The nanobody covered a surface of a bacterial DUF262 domain-containing protein that was made mostly of loops, with helical residues at its margins. This surface mixed nonpolar side chains with exposed backbone groups and several charges. Structures and outcomes alike came from computed models of the interface, and none was confirmed by experiment.

Target sequence: MATLQQELIVRGEQVERVFINYQDKKYVVNRQYQRKLIWTIEEKQNFIDSIIKGFPIPIILLAEPLGRKDGTLEIIDGMQRMNAIMSFISNDFSFNGFYFDLNTFATTKDLLDRGVIDQKMPLLDRSQCLAIASYPVPLSIYEAAERDSVEEVFRRSVQAN

Starting nanobody sequence: EVQLVESGGGLVQAGGSLRLFCAASGFTIDYEYTAWLRQAPGKRREWVALIRKDGKTYYADSVKDRFTISRDNAKNTVSLQMNSLKPEDTAIYFCARRDSSGSTLWGQGTQVTVSS

Structure prediction before any mutation:
């Protein structure tokens, strides 16, 4: 009996690439799995601190539903972690009173030049911004997933946390 | 070797004024801005005021309209005029300069104590 194989891919993706994909809307929220964003600014700051220091962070769980081949991925778990990274880069909050330097990579420079994001001051050191941009975000990608399997992965992720 | 040296700290009564100075020793170095930050006991360091190379200034909300940052290019100094001081302004004040490579050079700090 042939078993339909849904692939699990685990990889590190640099924050810079994650940001590009986020801007291109490759990471989508399914309302069935959405939780309200409940992290405080302090919790986001503690998470950014972990990234700057190079500490491991929990895997972000993504799924590509069966029959969808446009390259978009649903966020199953880790929405708050994703939001913390994306919002810090977008200058939505500071870390120790310092903001992400939008000149760190091409995509943020473009957003700044087009006036989509405003640079707030003062700036986090360039070396720390580069450490954030190059940080490998651990992704677990459940490809070609049937809807029932994606729902089961979500239920298990809620129980584990 | 470039150094930043703060001066002008001390003890002052609430409502009083102080002027801090940050002197940069060494040759002119390409930089983006000079800033003042402060750290109160048991708290994280927070920025206070900043002056960019082009002269544009920025202030934290907590000190806006009471503190004024200014620069004297001839003396290679940046100063912070602090008026209407409050006990909450008590902290070690640090001068910092961000160079063109995006690195921050820090002074050693100067103590400001505001008594009630």
């Amino acid at each position: 009996m042939a078993t339909l194989q849904q692939e699990l891919i685990v990889r590190g993706e640099q924050v810079e690439r994650v940001f590009i994909n986020y801007q291109d809307k490759k990471y989508v929220v399914n309302r069935q799995y959405q939780r309200k964003l409940i992290w405080t600014i302090e919790e986001k700051q503690n998470f950014i601190d972990s990234i700057i220091k190079g500490f491991p962070i929990p895997i972000i769980l993504l799924a590509e539903p069966l029959g969808r081949k446009d390259g978009t991925l649903e966020i199953i778990d880790g929405m708050q972690r994703m939001n913390a990274i994306m919002s810090f880069i977008s200058n939505d909050f500071s870390f120790n009173g310092f903001y992400f330097d939008l000149n760190t990579f091409a995509t943020t420079k473009d957003l700044l030049d087009r006036g989509v994001i405003d640079q707030k001051m003062p700036l986090l050191d360039r070396s720390q911004c580069l450490a954030i941009a190059s940080y490998p975000v651990p992704l677990s990608i459940y490809e070609a997933a049937e809807r029932d399997s994606v729902e089961e992965v979500f239920r298990r992720s809620v129980q584990a946390n | 070797e470039v150094q930043l040296v703060e001066s002008g700290g001390g003890l002052v009564q609430a409502g009083g004024s102080l002027r801090l100075f940050c002197a940069a020793s060494g040759f002119t170095i390409d930089y983006e801005y000079t800033a003042w930050l402060r750290q109160a006991p048991g708290k994280r360091r927070e920025w206070v005021a900043l002056i960019r190379k082009d002269g544009k200034t920025y202030y934290a909300d907590s000190v806006k309209d009471r503190f004024t940052i200014s620069r004297d290019n001839a003396k290679n100094t940046v100063s912070l005029q602090m008026n209407s001081l409050k006990p909450e302004d008590t902290a070690i004040y640090f001068c910092a300069r961000r160079d063109s490579s995006g690195s921050t050079l820090w002074g050693q700090g100067t103590q400001v104590t505001v008594s009630s």

Residues were numbered sequentially along each chain, without an antibody numbering scheme. The covered surface centered on two stretches of the target, F95 to D101 and M121 to R126. Each design was made by mutating the current lead, initially the starting nanobody, and was compared with it.

The first design combined Y to H at position 33 in CDR1 with Y to R at position 58 in CDR2, and it was a far poorer predicted binder. In the lead, Y33 lay against target M121, P122 and L123 and hydrogen bonded to the L123 backbone, while Y58 also rested on M121. Histidine has a shorter reach than tyrosine, and arginine replaces a flat ring with a flexible, charged chain. Either could have disturbed this nonpolar patch, but the variant had no reliable placement on the target from which to judge.

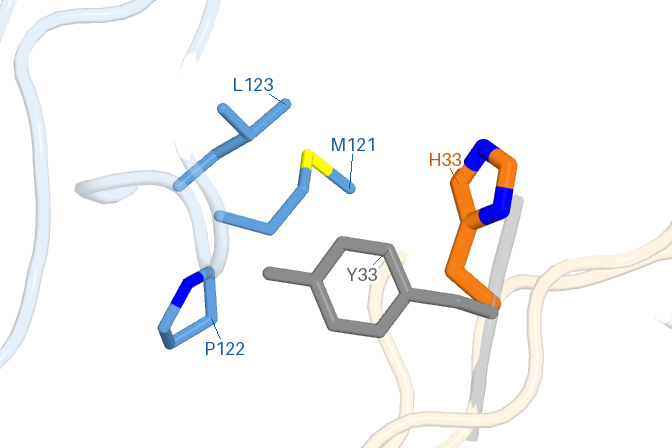
Y to H at position 33, overlaid on the lead's pose near target M121, P122 and L123, with the old side chain gray, the new one orange and target residues blue. Here and below, any dashes link polar atoms that lie close in one sampled model; the text goes by what most predictions agree on, which may be fewer bonds.

Mutation of T to D at position 104 in CDR3 greatly reduced predicted binding. Binder T104 had formed a hydrogen bond with target D125, and with aspartate there the complex could not be modelled with confidence. The mutation probably set one carboxylate against another, replacing a hydrogen bond donor with a source of repulsion.

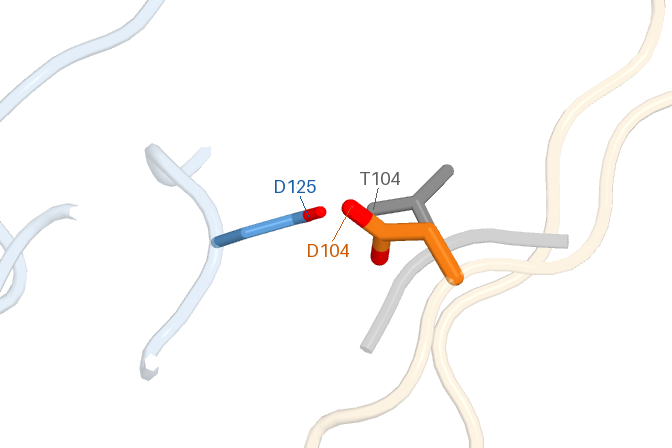
T to D at position 104, overlaid on the lead's pose beside target D125.

The predicted effect of R to A at position 98 in CDR3 was strongly negative. Binder R98 had made a salt bridge with target D101, packed against L123 and hydrogen bonded to the L124 backbone, although it also lay near the like charge of target R126. Alanine has neither the length nor the charge for these interactions, and no dependable binding mode emerged. The arginine's contacts appeared to be worth much more than any repulsion from R126 cost.

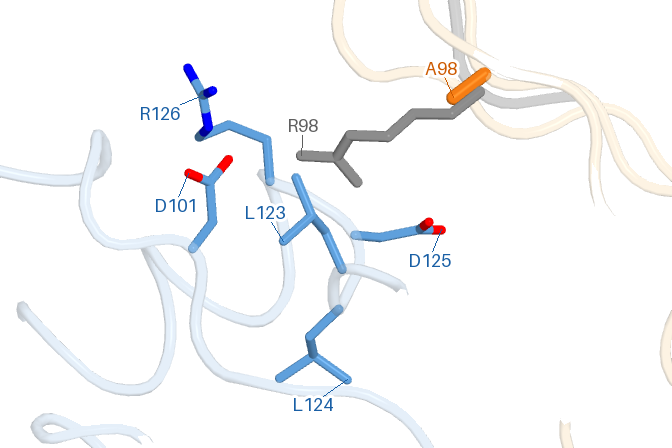
R to A at position 98, overlaid on the lead's pose among target D101 and L123 to R126.

A design with E to P at position 32 in CDR1 was far inferior by the score. Binder E32 had only grazed target L123, so the loss of that contact hardly explained the result, and the variant's position on the target was uncertain. Proline restricts the backbone and may have reshaped the loop that presented the neighboring Y33.

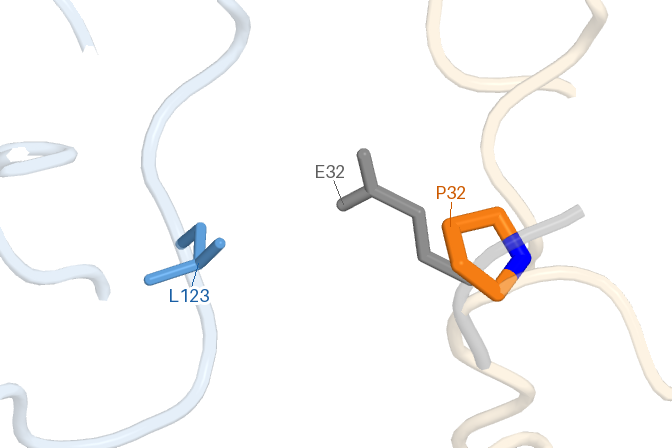
E to P at position 32, overlaid on the lead's pose near target L123.

With S to R at position 103 in CDR3, predicted binding was improved. The serine had made only marginal contact with target D125, and the same was true of the arginine. Elsewhere, framework L37 gained packing against target G97, while framework R44 came to rest on target Q45 and hydrogen bonded to N46. Binder Y33 lost its packing against L123, and Y58 lost its packing against M121. A positive charge near D125 may have helped at a distance, but no salt bridge was seen, and the local contacts did not explain the gain. This design became the current lead.

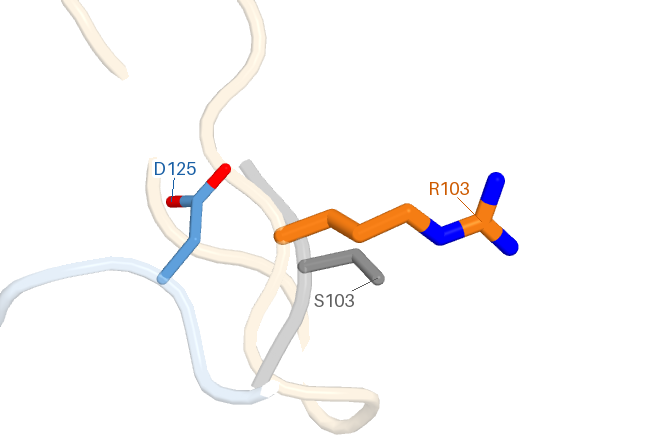
S to R at position 103, shown with target D125.

Pairing Y to F at position 33 with S to V at position 101 in CDR3 produced a much poorer predicted binder. In the lead, Y33 still packed on target M121 and P122 and bonded to the L123 backbone, and the backbone of binder S101 formed a hydrogen bond with target R126. Phenylalanine keeps the ring but lacks the hydroxyl needed for the bond to L123, while branched valine could have altered the CDR3 backbone. The pair yielded no trustworthy complex, and the two effects could not be separated.

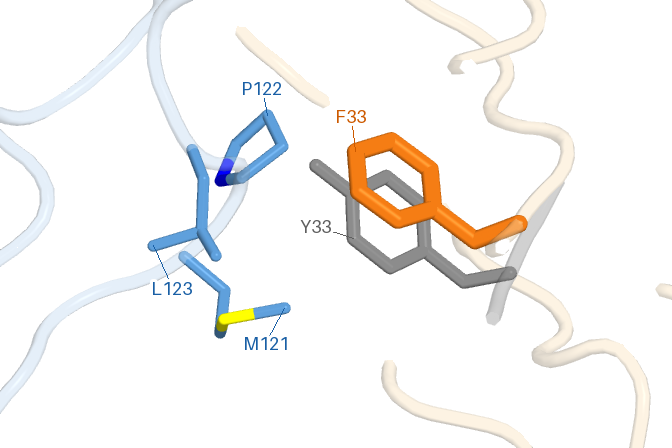
Y to F at position 33, shown with target M121, P122 and L123.

Predicted binding was sharply reduced by G to P at position 102 together with T to I at position 104, both in CDR3. Binder G102 had paired backbone to backbone with target R126, and T104 had bonded to D125 through both its backbone and its side chain. Proline has no amide hydrogen and isoleucine no hydroxyl, so either could have broken this run of hydrogen bonds. The model was too uncertain to show the new contacts.

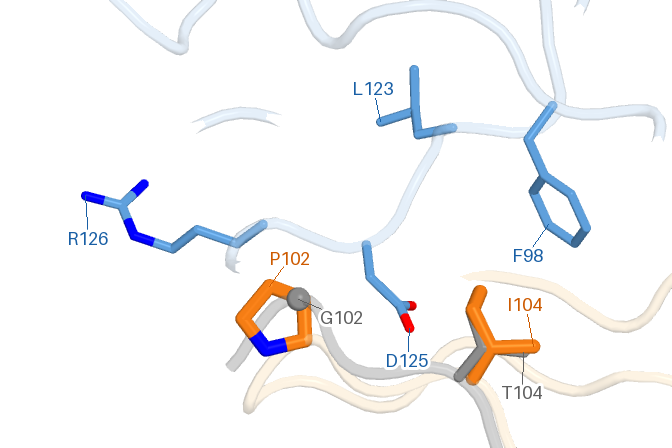
T to I at position 104 and G to P at position 102, shown with target F98, L123, D125 and R126.

The combination of Y to M at position 33 and S to D at position 101 had a large negative predicted effect. Methionine could in principle pack on target M121 and P122, but it could not reproduce the tyrosine's hydrogen bond to L123. Binder S101 had reached target R126 through its backbone, so an acidic side chain there was not assured of meeting the arginine. Without a credible docking arrangement, neither mutation could be singled out.

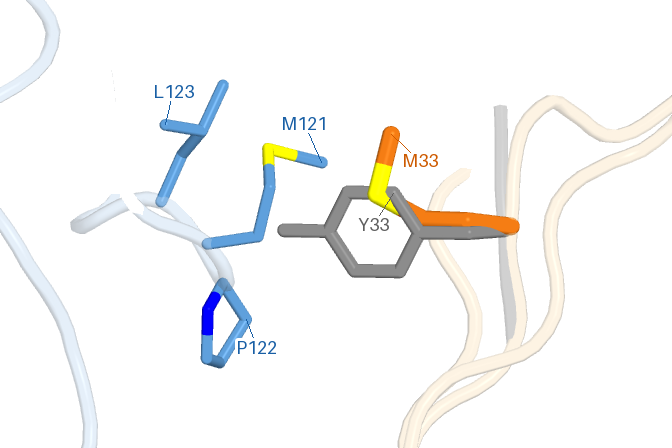
Y to M at position 33, overlaid on the lead's pose near target M121, P122 and L123.

A design carrying L to D at position 50 in CDR2 and G to F at position 102 was also greatly inferior by the score. Binder L50 had packed against target M121 and P122, a nonpolar setting in which burying a carboxylate would be costly. At position 102, a large ring may have crowded the backbone pairing with target R126. Both explanations remained inferences, because the variant did not settle convincingly on the target.

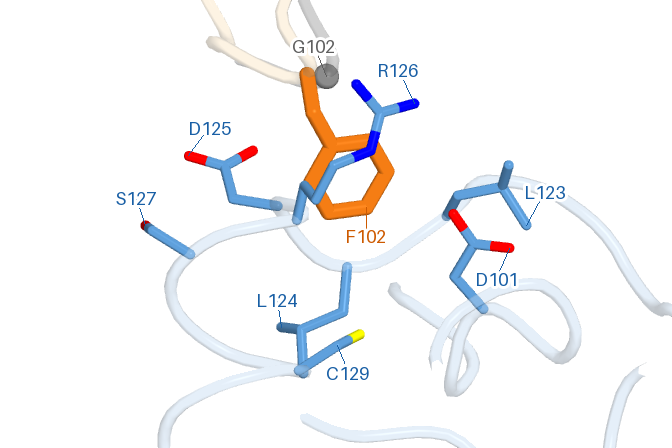
G to F at position 102, overlaid on the lead's pose near target D101, L123 to S127 and C129.

Mutating S to K at position 100 and T to Q at position 104, both in CDR3, gave a poorer predicted binder. Binder S100 had brushed target R126, whereas the lysine made no persistent contact with the target. Q104 kept the backbone hydrogen bond to D125, packed against that residue and added a bond to the L123 backbone, but it lacked the threonine's side-chain bond to D125. That loss, or the added positive charge near R126, may have accounted for the decline.

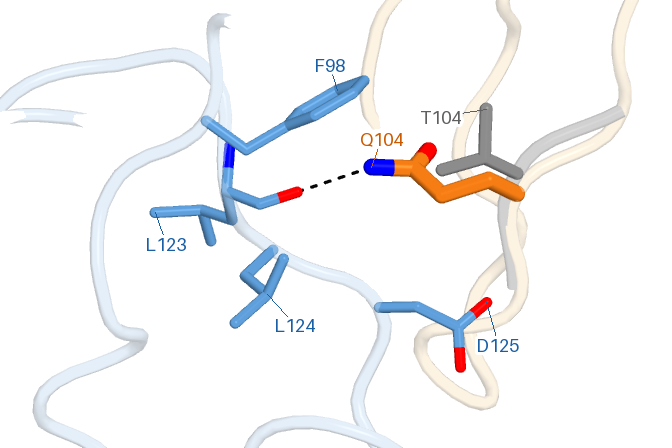
T to Q at position 104, shown with target F98, L123, L124 and D125.

For R to G at position 98 with S to F at position 101, predicted binding was much reduced. Glycine removed the side chain that, in this lead, formed the salt bridge to target D101 and bonded to the backbones of L123 and L124. Phenylalanine added bulk where the binder backbone had met target R126. No reliable complex was obtained, and the earlier alanine design suggested that losing the arginine could have been sufficient.

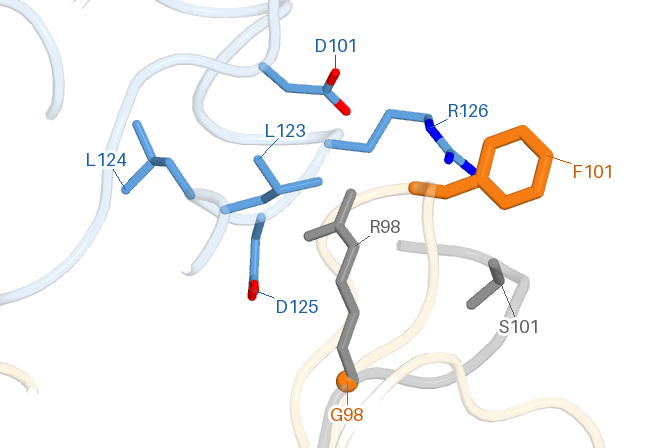
R to G at position 98 and S to F at position 101, overlaid on the lead's pose among target D101 and L123 to R126.

The design with Y to F at position 33 and L to I at position 50 was far inferior by the score. Both original residues had packed on target M121 and P122, and both replacements were conservative, yet the binding mode became uncertain. Because this was the second unfavorable design containing F33, the missing hydroxyl bond to the L123 backbone was a plausible common cause. A contribution from the altered shape at position 50 was not excluded.

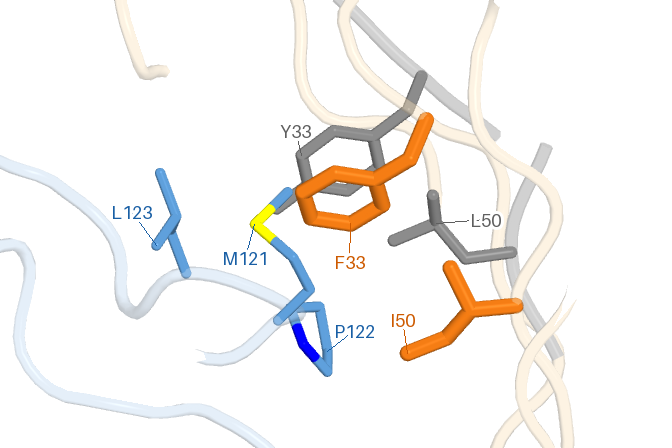
Y to F at position 33 and L to I at position 50, shown with target M121 and P122 and the adjoining L123.

The predicted effect of G to T at position 102 combined with T to N at position 104 was positive. T102 retained the backbone pairing with target R126 and added packing against it. N104 kept both kinds of hydrogen bond to D125, gained one to the L123 backbone and packed on target F98. Its neutral amide, shorter than that of glutamine, appeared able to serve L123 and D125 together. Binder Y58 regained its packing on M121, while framework W47 lost packing on target G97 and binder S101 lost its bond to R126. Neither mutation was tested alone, and both were carried forward in the current lead.

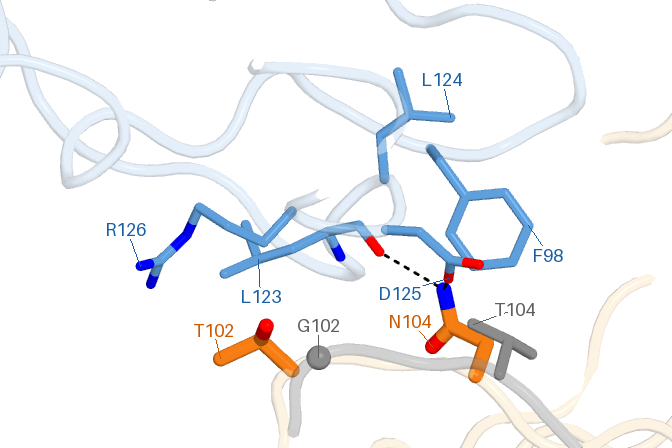
T to N at position 104 and G to T at position 102, shown with target F98 and L123 to R126.

Changing L to V at position 50 yielded a better predicted binder. Valine packed on target M121 and P122 as leucine had, and binder W47 recovered its contact with target G97. The smaller nonpolar side chain may have let this face of the nanobody sit closer to the target, although the contacts gave only indirect support for that reading. The mutation was retained in the current lead.

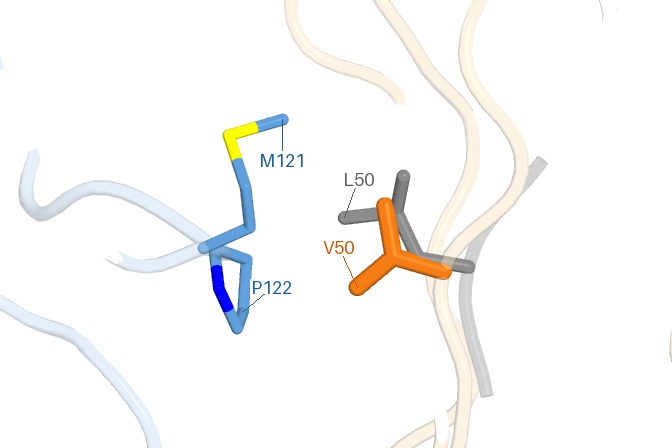
L to V at position 50, shown with target M121 and P122.

Predicted binding was severely reduced by R to M at position 98 with R to K at position 103. Methionine offered a long chain that might pack on target L123, but it could not replace the arginine's salt bridge to target D101 or its bonds to the L123 and L124 backbones. Lysine preserved the charge at a position that only skimmed D125. The variant could not be placed with confidence, and the other results at position 98 made that mutation the likelier cause.

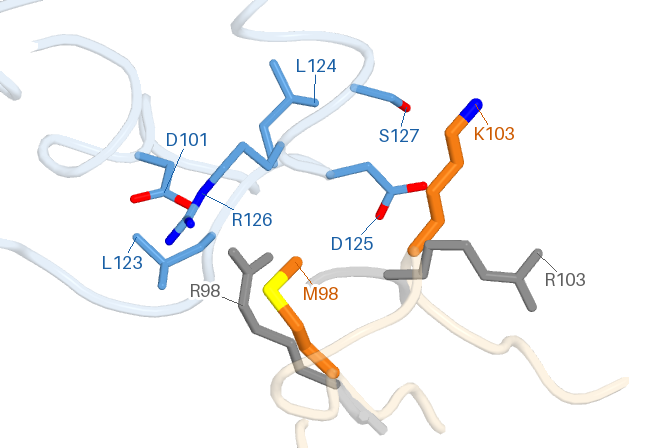
R to M at position 98 and R to K at position 103, overlaid on the lead's pose near target D101 and L123 to S127.

A design with Y to I at position 33 and Y to A at position 58 was a far poorer predicted binder. Y58 had only a slight contact with target M121 in this lead, whereas Y33 packed on M121 and P122 and bonded to the L123 backbone. Isoleucine supplied neither the ring nor the hydroxyl, and the model gave no dependable interface. Position 33 was the more probable source of the loss, though it was never mutated alone.

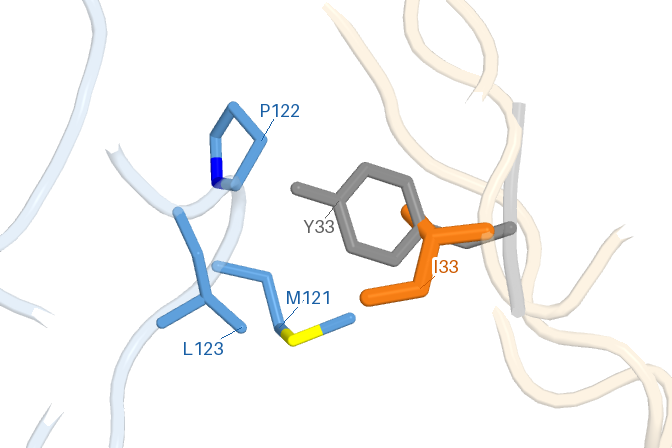
Y to I at position 33, overlaid on the lead's pose near target M121, P122 and L123.

The best design overall carried L to V at position 50, G to T at position 102, S to R at position 103 and T to N at position 104. It was a far better predicted binder than the starting nanobody, and its interface was modelled with confidence.

Final nanobody sequence: EVQLVESGGGLVQAGGSLRLFCAASGFTIDYEYTAWLRQAPGKRREWVAVIRKDGKTYYADSVKDRFTISRDNAKNTVSLQMNSLKPEDTAIYFCARRDSSTRNLWGQGTQVTVSS

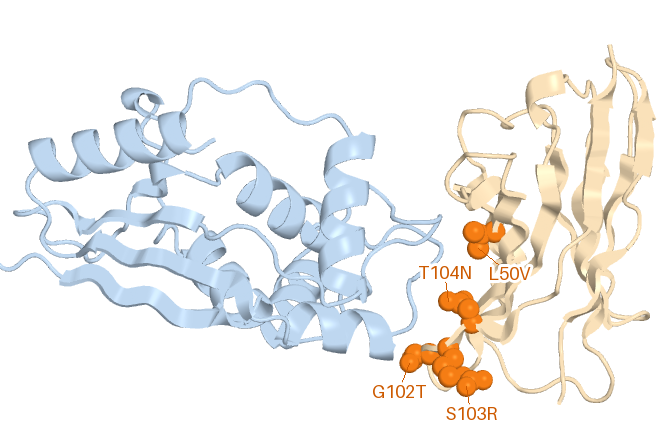
The whole final complex, with the target pale blue, the binder pale orange and the side chains that differ from the start as orange spheres.

Taken together, the predictions favored a binder that covered target M121 and P122 with nonpolar groups and hydrogen bonded along the stretch from L123 to R126. The strongest preference was for arginine at binder position 98, reaching both target D101 and the backbone of that stretch. Tyrosine at 33 supplied a ring and a hydroxyl, and valine suited position 50. A neutral hydrogen-bonding residue at 104 and a modest side chain at 102 were favored, best as asparagine with threonine, and arginine was preferred to serine at 103. Framework L37, R44, R45, W47 and W106, which were never varied, covered target N96 to Y99, with R44 also reaching Q45 and N46.

The predictions disfavored removing the arginine at 98, an acid at 104 facing target D125, and proline at 32. On the weaker evidence of paired mutations, they also disfavored any tested replacement of Y33, an acid at 50, proline or a bulky ring at 102, and a nonpolar side chain at 104.